# A minibinder at the sheet edge of a galectin

A lysine stands in the middle of this site, on a β-strand of the target, with a glutamate two residues along and a methionine on a neighboring strand. The target is a galectin, or one domain of it, and the binder is a 67-residue miniprotein.

Target sequence: MCSLHHALSGMEEKDHKEKDGEYTGEIKGGLRPSMKLVVMGIINQKPKSIEVTVSRKPQEEETEADVGLHLKVTFTDKAIQRNARLDGKWGQGENTLSFFPFTAGEPFKMEIVCEHQQFRILVDGQPLCGFTHRLLPLASLTALRVIGDLQLTKVA

Starting binder: GLRVEAVPNPDGSLTAVVRDGSGEALIRDDDLDPLSEEIFLRAVRRLSPRLLPAARRAIAEARRRRQ

Predicted structure:
């Protein structure tokens, strides 16, 4: 009985925790400008990677759906690569980065803000990078997946 | 100078922002809750440790106004 603060969600109540560092969920209605996706978690002590994927719903005859944003954090390189997959083909990756905001063992809050022309990515409230939309219409982006070396605490 | 603002949102969360002298938001959390408050304050401390007391006060004030 360790947790007396049902956290505040309090009502909490019952926060659902994922232990294996994986989440898959639906973005009901797809994305539109002004929406944002929130990923919060605690990074493992010896992490290798974290991936966040925003994609279309998979089609049965395809092995993987097209991807509007794939964001891959690689801890050994301190790199964050952004890319998209259109018609089954990955495009040119974007790697420019003003700072690497992730620290092993620490909590973080990532926000992916859908703007008219780009995704704007913030970590811990600080702007990190952008990614101009490659896959349209935005409403076709109905799936969010998070996988990696973390304990997820909130996905919304 | 840097300034911290915090206001309650209708849903019970807070909006907290650190702005520079031009009004540009350097740190922003539009749905601050207890889980993200520690993260926000850590970001404030890294940006400017002297701003941390003002950030704590702004958040506390916004919580009181929420009630």
């Amino acid at each position: 009985m360790c947790s007396l603060h049902h956290a505040l969600s309090g009502m909490e109540e019952k926060d659902h925790k994922e232990k294996d560092g994986e989440y898959t969920g639906e973005i009901k209605g797809g994305l539109r400008p002004s929406m944002k996706l929130v990923v919060m978690g605690i990074i493992n002590q010896k992490p290798k990677s974290i991936e966040v994927t925003v994609s279309r719903k998979p089609q049965e005859e395809e092995t993987e759906a097209d991807v509007g944003l794939h964001l891959k954090v690689t801890f050994t390189d301190k790199a964050i690569q952004r890319n998209a997959r259109l018609d089954g083909k990955w495009g040119q990756g974007e790697n420019t980065l003003s700072f690497f905001p992730f620290t092993a063992g620490e909590p973080f809050k990532m926000e992916i803000v859908c703007e008219h022309q780009q995704f704007r990515i913030l970590v811990d409230g600080q702007p990190l990078c952008g990614f101009t939309h490659r896959l349209l219409p935005l409403a076709s982006l109905t799936a969010l997946r998070v996988i990696g070396d973390l304990q997820l605490t909130k996905v919304a | 100078g840097l300034r911290v603002e915090a206001v309650p949102n209708p849903d019970g969360s807070l909006t907290a922002v650190v702005r520079d002298g031009s009004g540009e938001a350097l740190i922003r959390d539009d749905d601050l809750d207890p889980l993200s408050e520690e993260i926000f304050l850590r970001a404030v401390r890294r940006l400017s440790p002297r701003l941390l007391p003002a950030a704590r006060r702004a958040i506390a004030e916004a919580r009181r106004r929420r009630q």

That lysine is the target's Lys109. The binder meets the site with its third strand, an acidic loop and its first helix. Each step mutates the best design so far and is compared with it. All structures and binding effects here come from computation, not from measurement.

## The third strand and the start of the helix

The first step is Ile27→Leu, in the binder's third strand, where isoleucine rests against the target's Gly125 and Gln126. Predicted binding is reduced, and isoleucine stays. Leucine only grazes these residues and Asp124. A β-branched side chain suits a strand, and here it probably also puts its bulk nearer the target.

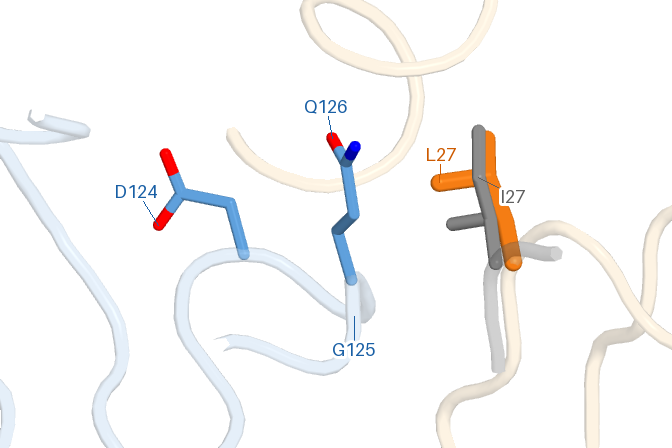
Ile27→Leu beside target Asp124, Gly125 and Gln126, with the old side chain gray, the new one orange and target residues blue. Throughout, dashed lines are the polar contacts of just the one model drawn; some don't hold up in repeat predictions, and the text doesn't count them.

Next, Arg28→His, Asp29→Ser and Ser36→Thr come together. Arg28 makes a backbone hydrogen bond to the target's Gly125, Asp29 forms a salt bridge with Lys109 near the like-charged Glu111, and Ser36, in the helix, brushes Met40 and Lys109. The variant is expected to be a weaker binder and is dropped. His28 keeps the backbone bond and Thr36 leans on Lys109, but Ser29 gives up the salt bridge. The binder's loop also rearranges, Asp30 engaging Lys36 and Lys109 as Asp31 lets go of both. Lost charge pairing is a plausible cause, though no single mutation can be blamed.

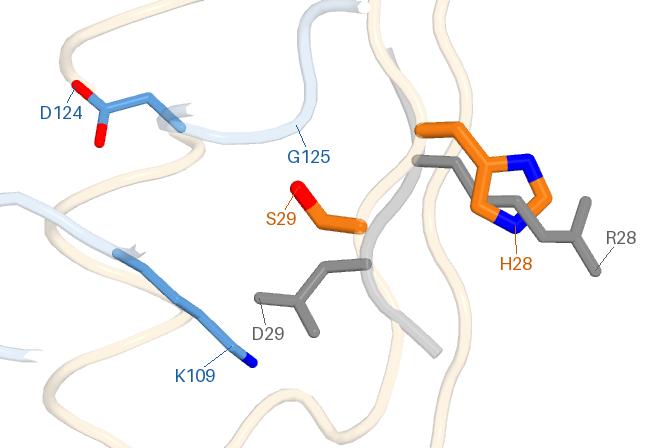
Arg28→His and Asp29→Ser, with target Lys109, Asp124 and Gly125.

Leu26→Asn changes a strand residue that only skims the target's Gly125, Gln126 and Pro127. Predicted binding is sharply reduced, so leucine remains. The variant cannot be placed reliably on the target. Such light contacts hardly explain this; perhaps leucine supports the binder's own fold.

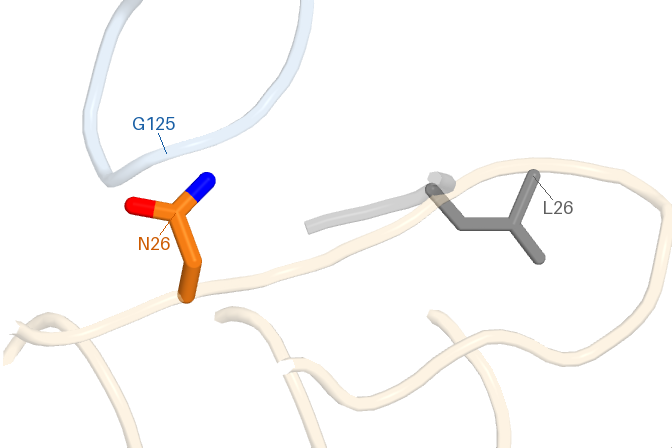
Leu26→Asn laid onto the earlier design's pose, near target Gly125.

Ser36→Asp puts a charge where the binder's serine lightly touches the target's Met40 and Lys109. The result is expected to be a much weaker binder and is set aside. No dependable binding arrangement emerges. A nearby lysine does not guarantee a salt bridge, and a carboxylate may be costly to bury beside methionine and an already acidic loop.

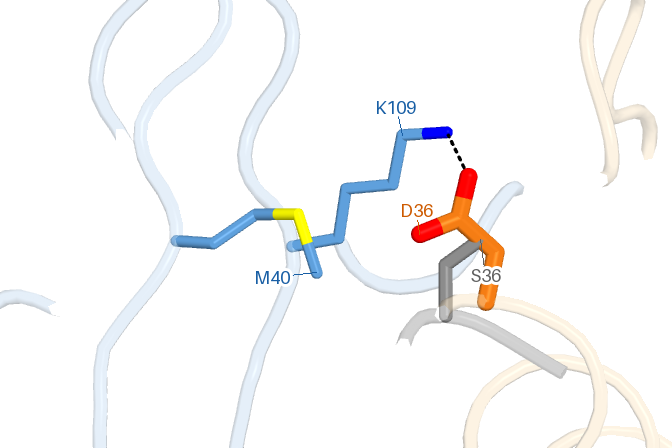
Ser36→Asp, with target Met40 and Lys109.

The following step combines Leu26→Phe in the strand, Asp30→Glu in the loop and Ala43→Val in the helix. All the old residues make glancing contacts: Leu26 with the target's Gly125 to Pro127, Asp30 with Lys36, and Ala43 with Asp124 and Gln126. Predicted binding is greatly reduced, and none is kept. The binder's placement becomes uncertain. Each side chain grows, so crowding is possible, but their effects cannot be separated.

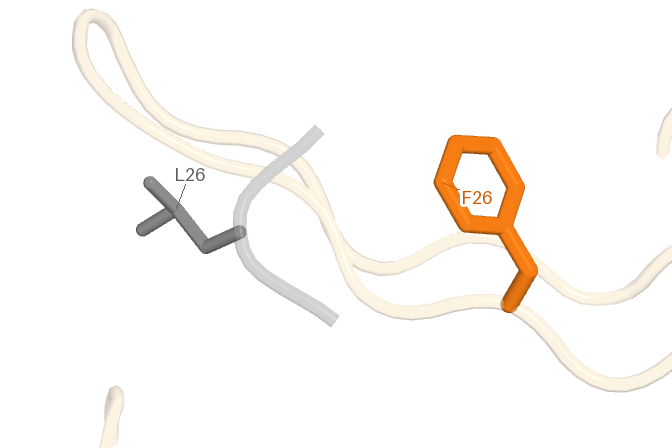
Leu26→Phe laid onto the earlier design's pose, with no target residue close enough to draw.

## The loop and the face of the helix

Leu35→Asp alters a binder loop residue in light contact with the target's Met40. This design is expected to bind far more weakly and is discarded. Aspartate still just reaches Met40, so the likely problem is chemical: a methionine offers nothing to compensate a charge for the water it displaces.

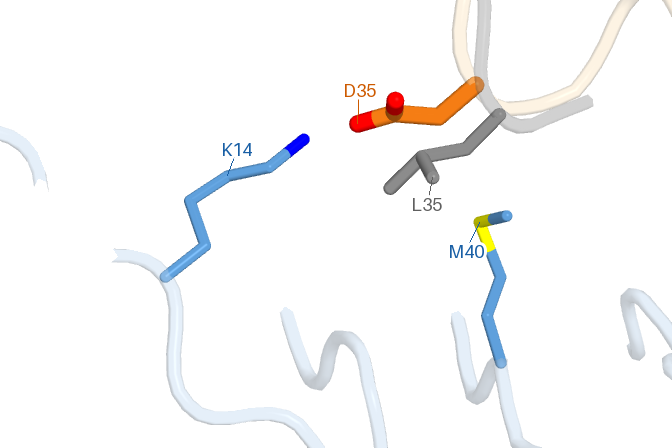
Leu35→Asp, with target Lys14 and Met40.

Ile39→Trp enlarges the helix residue that nestles against the target's Pro107, Phe108, Lys109 and Asp124. Predicted binding is heavily reduced, leaving isoleucine in place. No convincing complex is found, probably because the indole ring is too large for the space between helix and sheet.

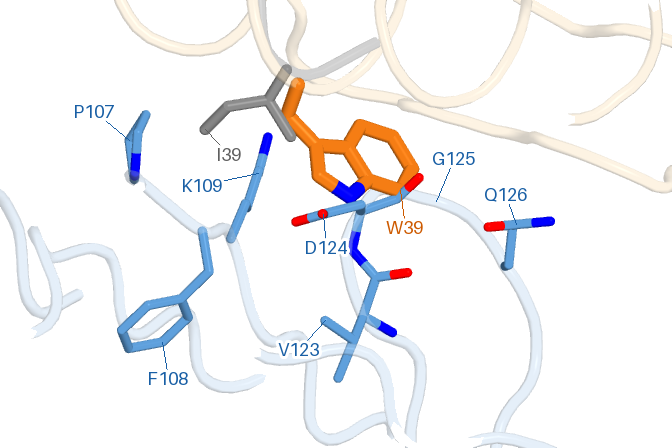
Ile39→Trp laid onto the earlier design's pose, among target Pro107 to Lys109 and Val123 to Gln126.

Pro34→Ala changes a loop residue with no persistent contact with the target. Predicted binding is improved, and this becomes the best design so far. Alanine makes no lasting contact either, but the binder's Arg46 gains a salt bridge to the target's Asp124. Freeing the backbone from the proline ring may let the loop and helix settle differently.

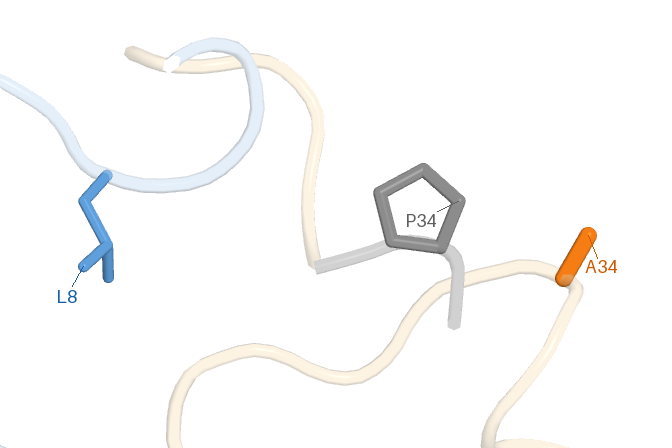
Pro34→Ala, with target Leu8.

Arg28→Asn, Asp29→Glu and Asp33→Glu are then made together. Arg28 has its backbone bond to the target's Gly125, while Asp29 pairs with Lys109 and Asp33 with Lys154. The trio is expected to give a far weaker binder and is not retained. Its position on the target is unresolved. Both acids keep their charge, so their extra length may matter, although Asn28 could equally be responsible.

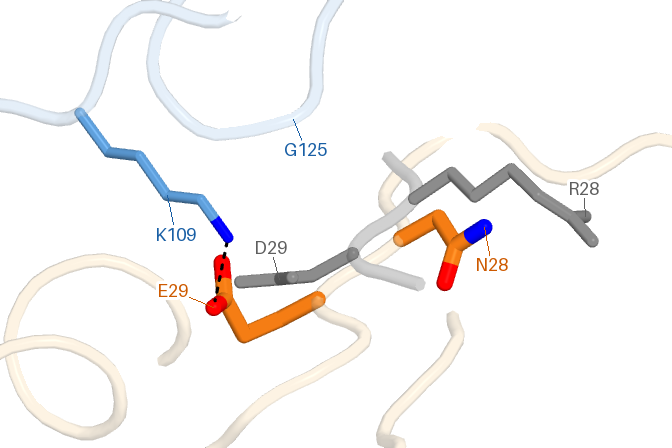
Asp29→Glu and Arg28→Asn, with target Lys109 and Gly125.

Ile39→Leu swaps one isomer for another in the helix, against the target's Pro107, Phe108, Lys109 and Asp124. Predicted binding is strongly reduced, and Ile39 stays. Leucine touches the same residues, but further along the helix Ala43 and Arg46 now reach the target's Gln126, while Arg42 loses its close packing with Glu106. The helix may have shifted. Taken with the tryptophan result, this suggests a spot that selects for shape as well as hydrophobicity.

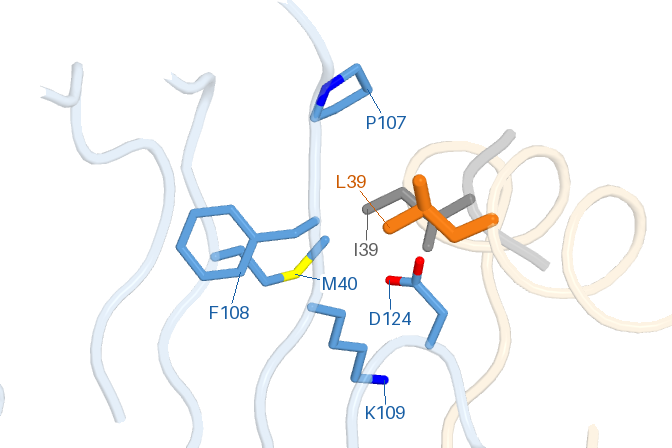
Ile39→Leu, with target Met40, Pro107, Phe108, Lys109 and Asp124.

## Around the target's lysines

Asp31→Asn neutralizes a binder loop residue that forms salt bridges with the target's Lys36 and Lys109 while lying near Glu111. Predicted binding is essentially unchanged, and the aspartate is kept. Asn31 hydrogen-bonds to Lys109, and the bridge from Arg46 to Asp124 disappears. The new bond and relief from Glu111's repulsion may offset the lost attractions.

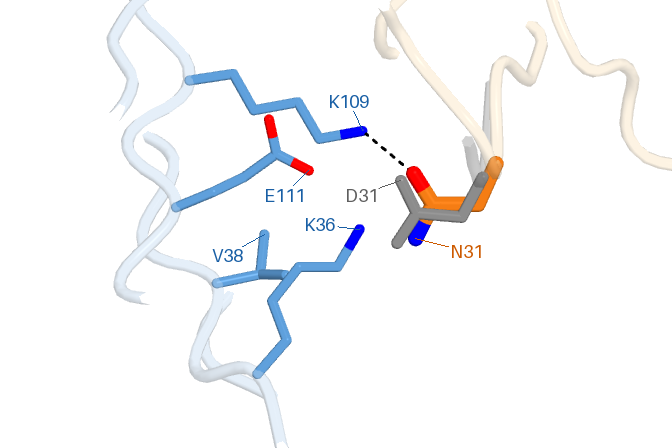
Asp31→Asn, with target Lys36, Val38, Lys109 and Glu111.

Asp29→Tyr replaces the strand aspartate that lies against the target's Lys109 and pairs with its charge. The variant is expected to be a much weaker binder and goes no further. It has no trustworthy bound arrangement. Tyrosine removes the charge and adds bulk; with the serine and glutamate variants, which carried other mutations, this hints that a short acid fits best.

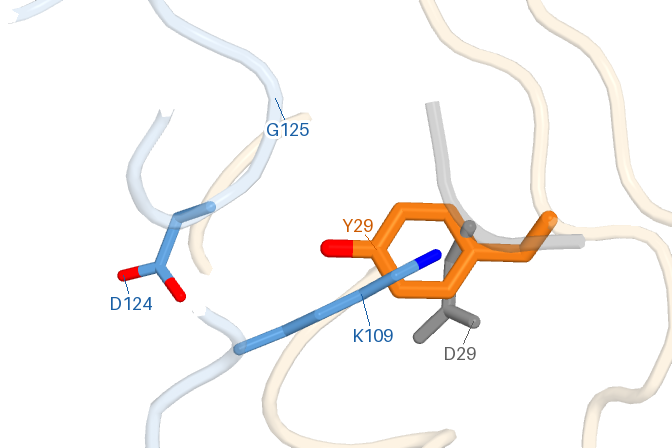
Asp29→Tyr, with target Lys109, Asp124 and Gly125.

## The binder's strands and the target's sheet edge

Arg3→Thr lies in the binder's first strand, where arginine has no regular contact with the target. Predicted binding is improved, and the mutation joins Ala34 in the best design so far. Threonine also stays clear of the target, while Arg42 loses packing with Glu106 and Arg46 its bridge to Asp124. The contacts do not explain the gain. Threonine's preference for strands, or less positive charge near a lysine-rich site, might contribute.

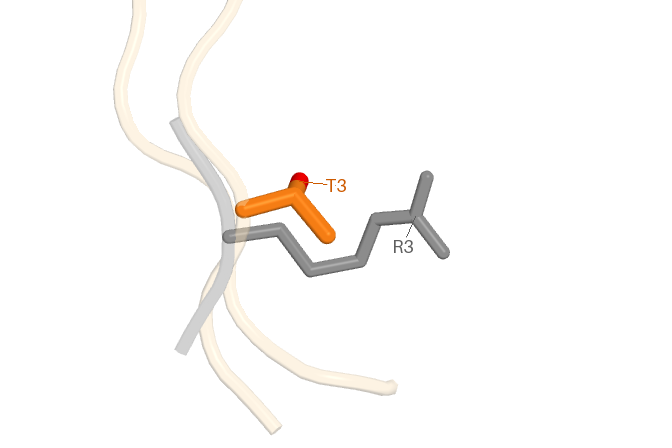
Arg3→Thr, with no target residue near enough to draw.

Another step brings Arg28→Glu in the strand, Leu32→Met in the loop and Glu38→Ala in the helix. Arg28 is linked to the target's Gly125 through its backbone, Leu32 has no stable target contact, and Glu38 grazes Pro107. This is expected to be a stronger binder, and all three mutations are carried forward. Glu28 preserves the backbone bond, lies against Leu122 and forms a salt bridge with the target's Arg120. Met32 and Ala38 make no consistent contact, and Asp30 now pairs with Lys36, at the price of nearing Glu111. Facing an arginine with an acid is an attractive explanation, but Glu28 is never tested alone.

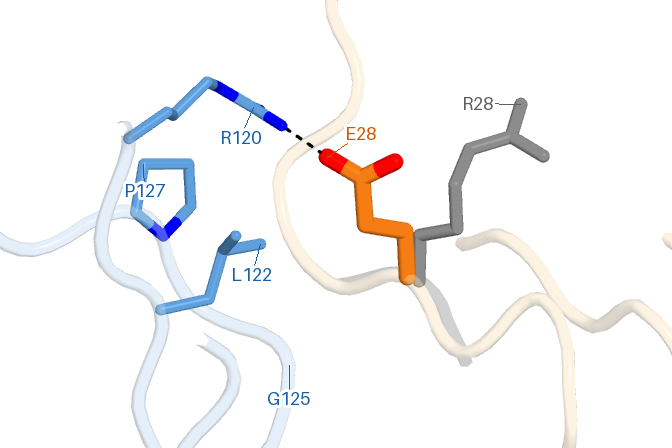
Arg28→Glu, with target Arg120, Leu122, Gly125 and Pro127.

## The methionine patch and the helix's polar contacts

Leu26→Val, Leu35→His and Arg42→Gln are tried as a set. Leu26 skims the target's Gly125 to Pro127, and Leu35 now sits firmly against Met40. Arg42 forms salt bridges with Glu106 and Asp124, and both rests on Pro107 and hydrogen-bonds to its backbone. Predicted binding is greatly reduced, so the set is rejected. Val26 still brushes the target and His35 still lies on Met40, but Gln42 retains only a faint touch on Glu106, while Arg46 picks up Asp124. Losing the arginine's network is the most visible cost, though the other mutations may share the blame.

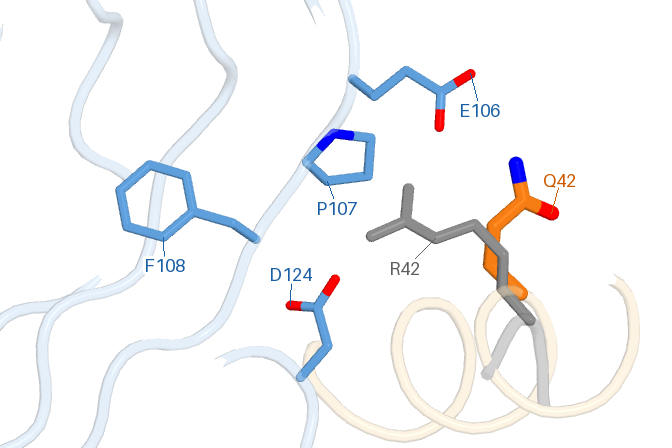
Arg42→Gln, with target Glu106, Pro107, Phe108 and Asp124.

Leu35→Ile moves the branch point of the loop side chain that covers the target's Met40. Predicted binding is reduced, and leucine is retained. Isoleucine still covers Met40, but the binder's Ser36 no longer sits against Lys109. Branching next to the backbone may disturb the entry into the helix. The penalty is smaller than with aspartate, consistent with a preference for nonpolar chemistry.

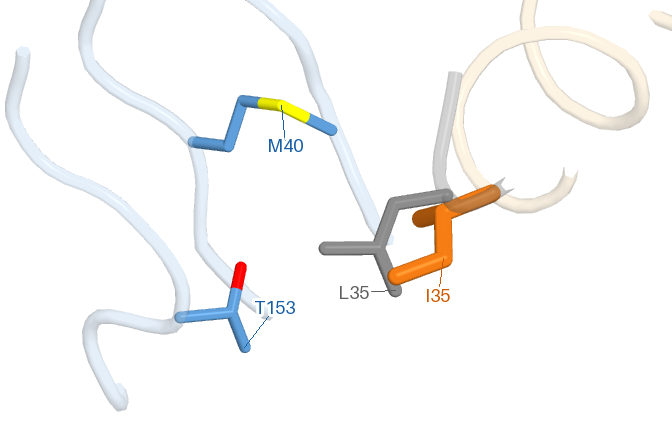
Leu35→Ile, with target Met40 and Thr153.

Ala43→Gln lengthens a helix residue that just reaches the target's Asp124 and Gln126. Predicted binding stays about the same, and alanine is kept. Glutamine lies along Asp124 and hydrogen-bonds to Gln126. These contacts may only repay the cost of ordering a flexible side chain and stripping water from it.

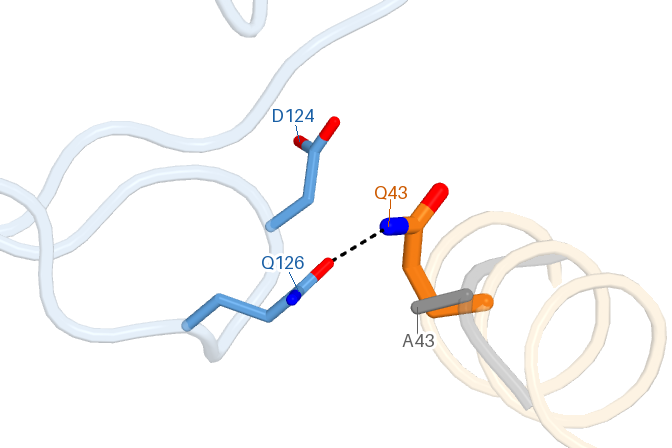
Ala43→Gln, with target Asp124 and Gln126.

## What this surface asks of a binder

The best design overall carries Arg3→Thr, Arg28→Glu, Leu32→Met, Pro34→Ala and Glu38→Ala. Its predicted binding is greatly improved over the start, and its interface is modelled with confidence.

Final binder: GLTVEAVPNPDGSLTAVVRDGSGEALIEDDDMDALSEAIFLRAVRRLSPRLLPAARRAIAEARRRRQ

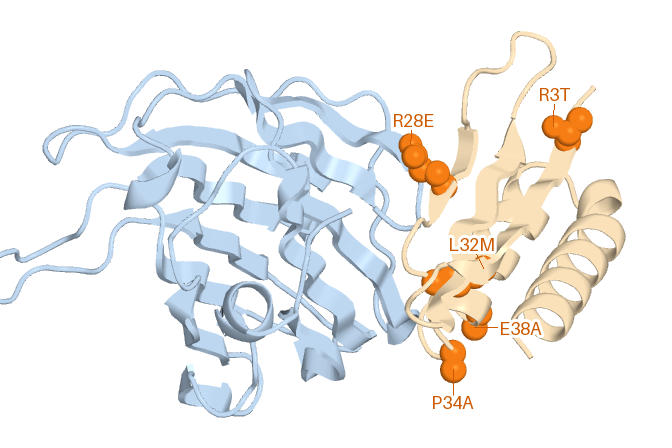
The whole final complex, with the target pale blue, the binder pale orange and side chains that differ from the start as orange spheres.

The predictions favor a binder strand whose backbone hydrogen-bonds to the target's Gly125, with β-branched Ile27 beside it. Acids answer the target's basic residues: Glu28 meets Arg120, Asp29 meets Lys109, Asp30 and Asp31 meet Lys36, and Asp33 meets Lys154. Asp31 also reaches Lys109, but asparagine does about as well there, perhaps because the target's Glu111 is close.

The nonpolar contacts call for particular shapes, with Leu35 on the target's Met40 and Ile39 against Pro107 to Lys109 and Asp124. Small, neutral Ser36 suits the space by Lys109. Further along the helix the favored charge turns positive, with Arg42 spanning the target's Glu106 and Asp124 and Arg46 joining it at Glu106. Position 43 accepts alanine or glutamine, and away from direct contact Thr3 and Ala34 are preferred.

The predictions argue against aspartate at binder positions 35 and 36, aromatic bulk at 29 and 39, and asparagine in place of Leu26. Even exchanging leucine and isoleucine reduces predicted binding at 27, 35 and 39, so a mutation that looks conservative should not be assumed harmless on this surface.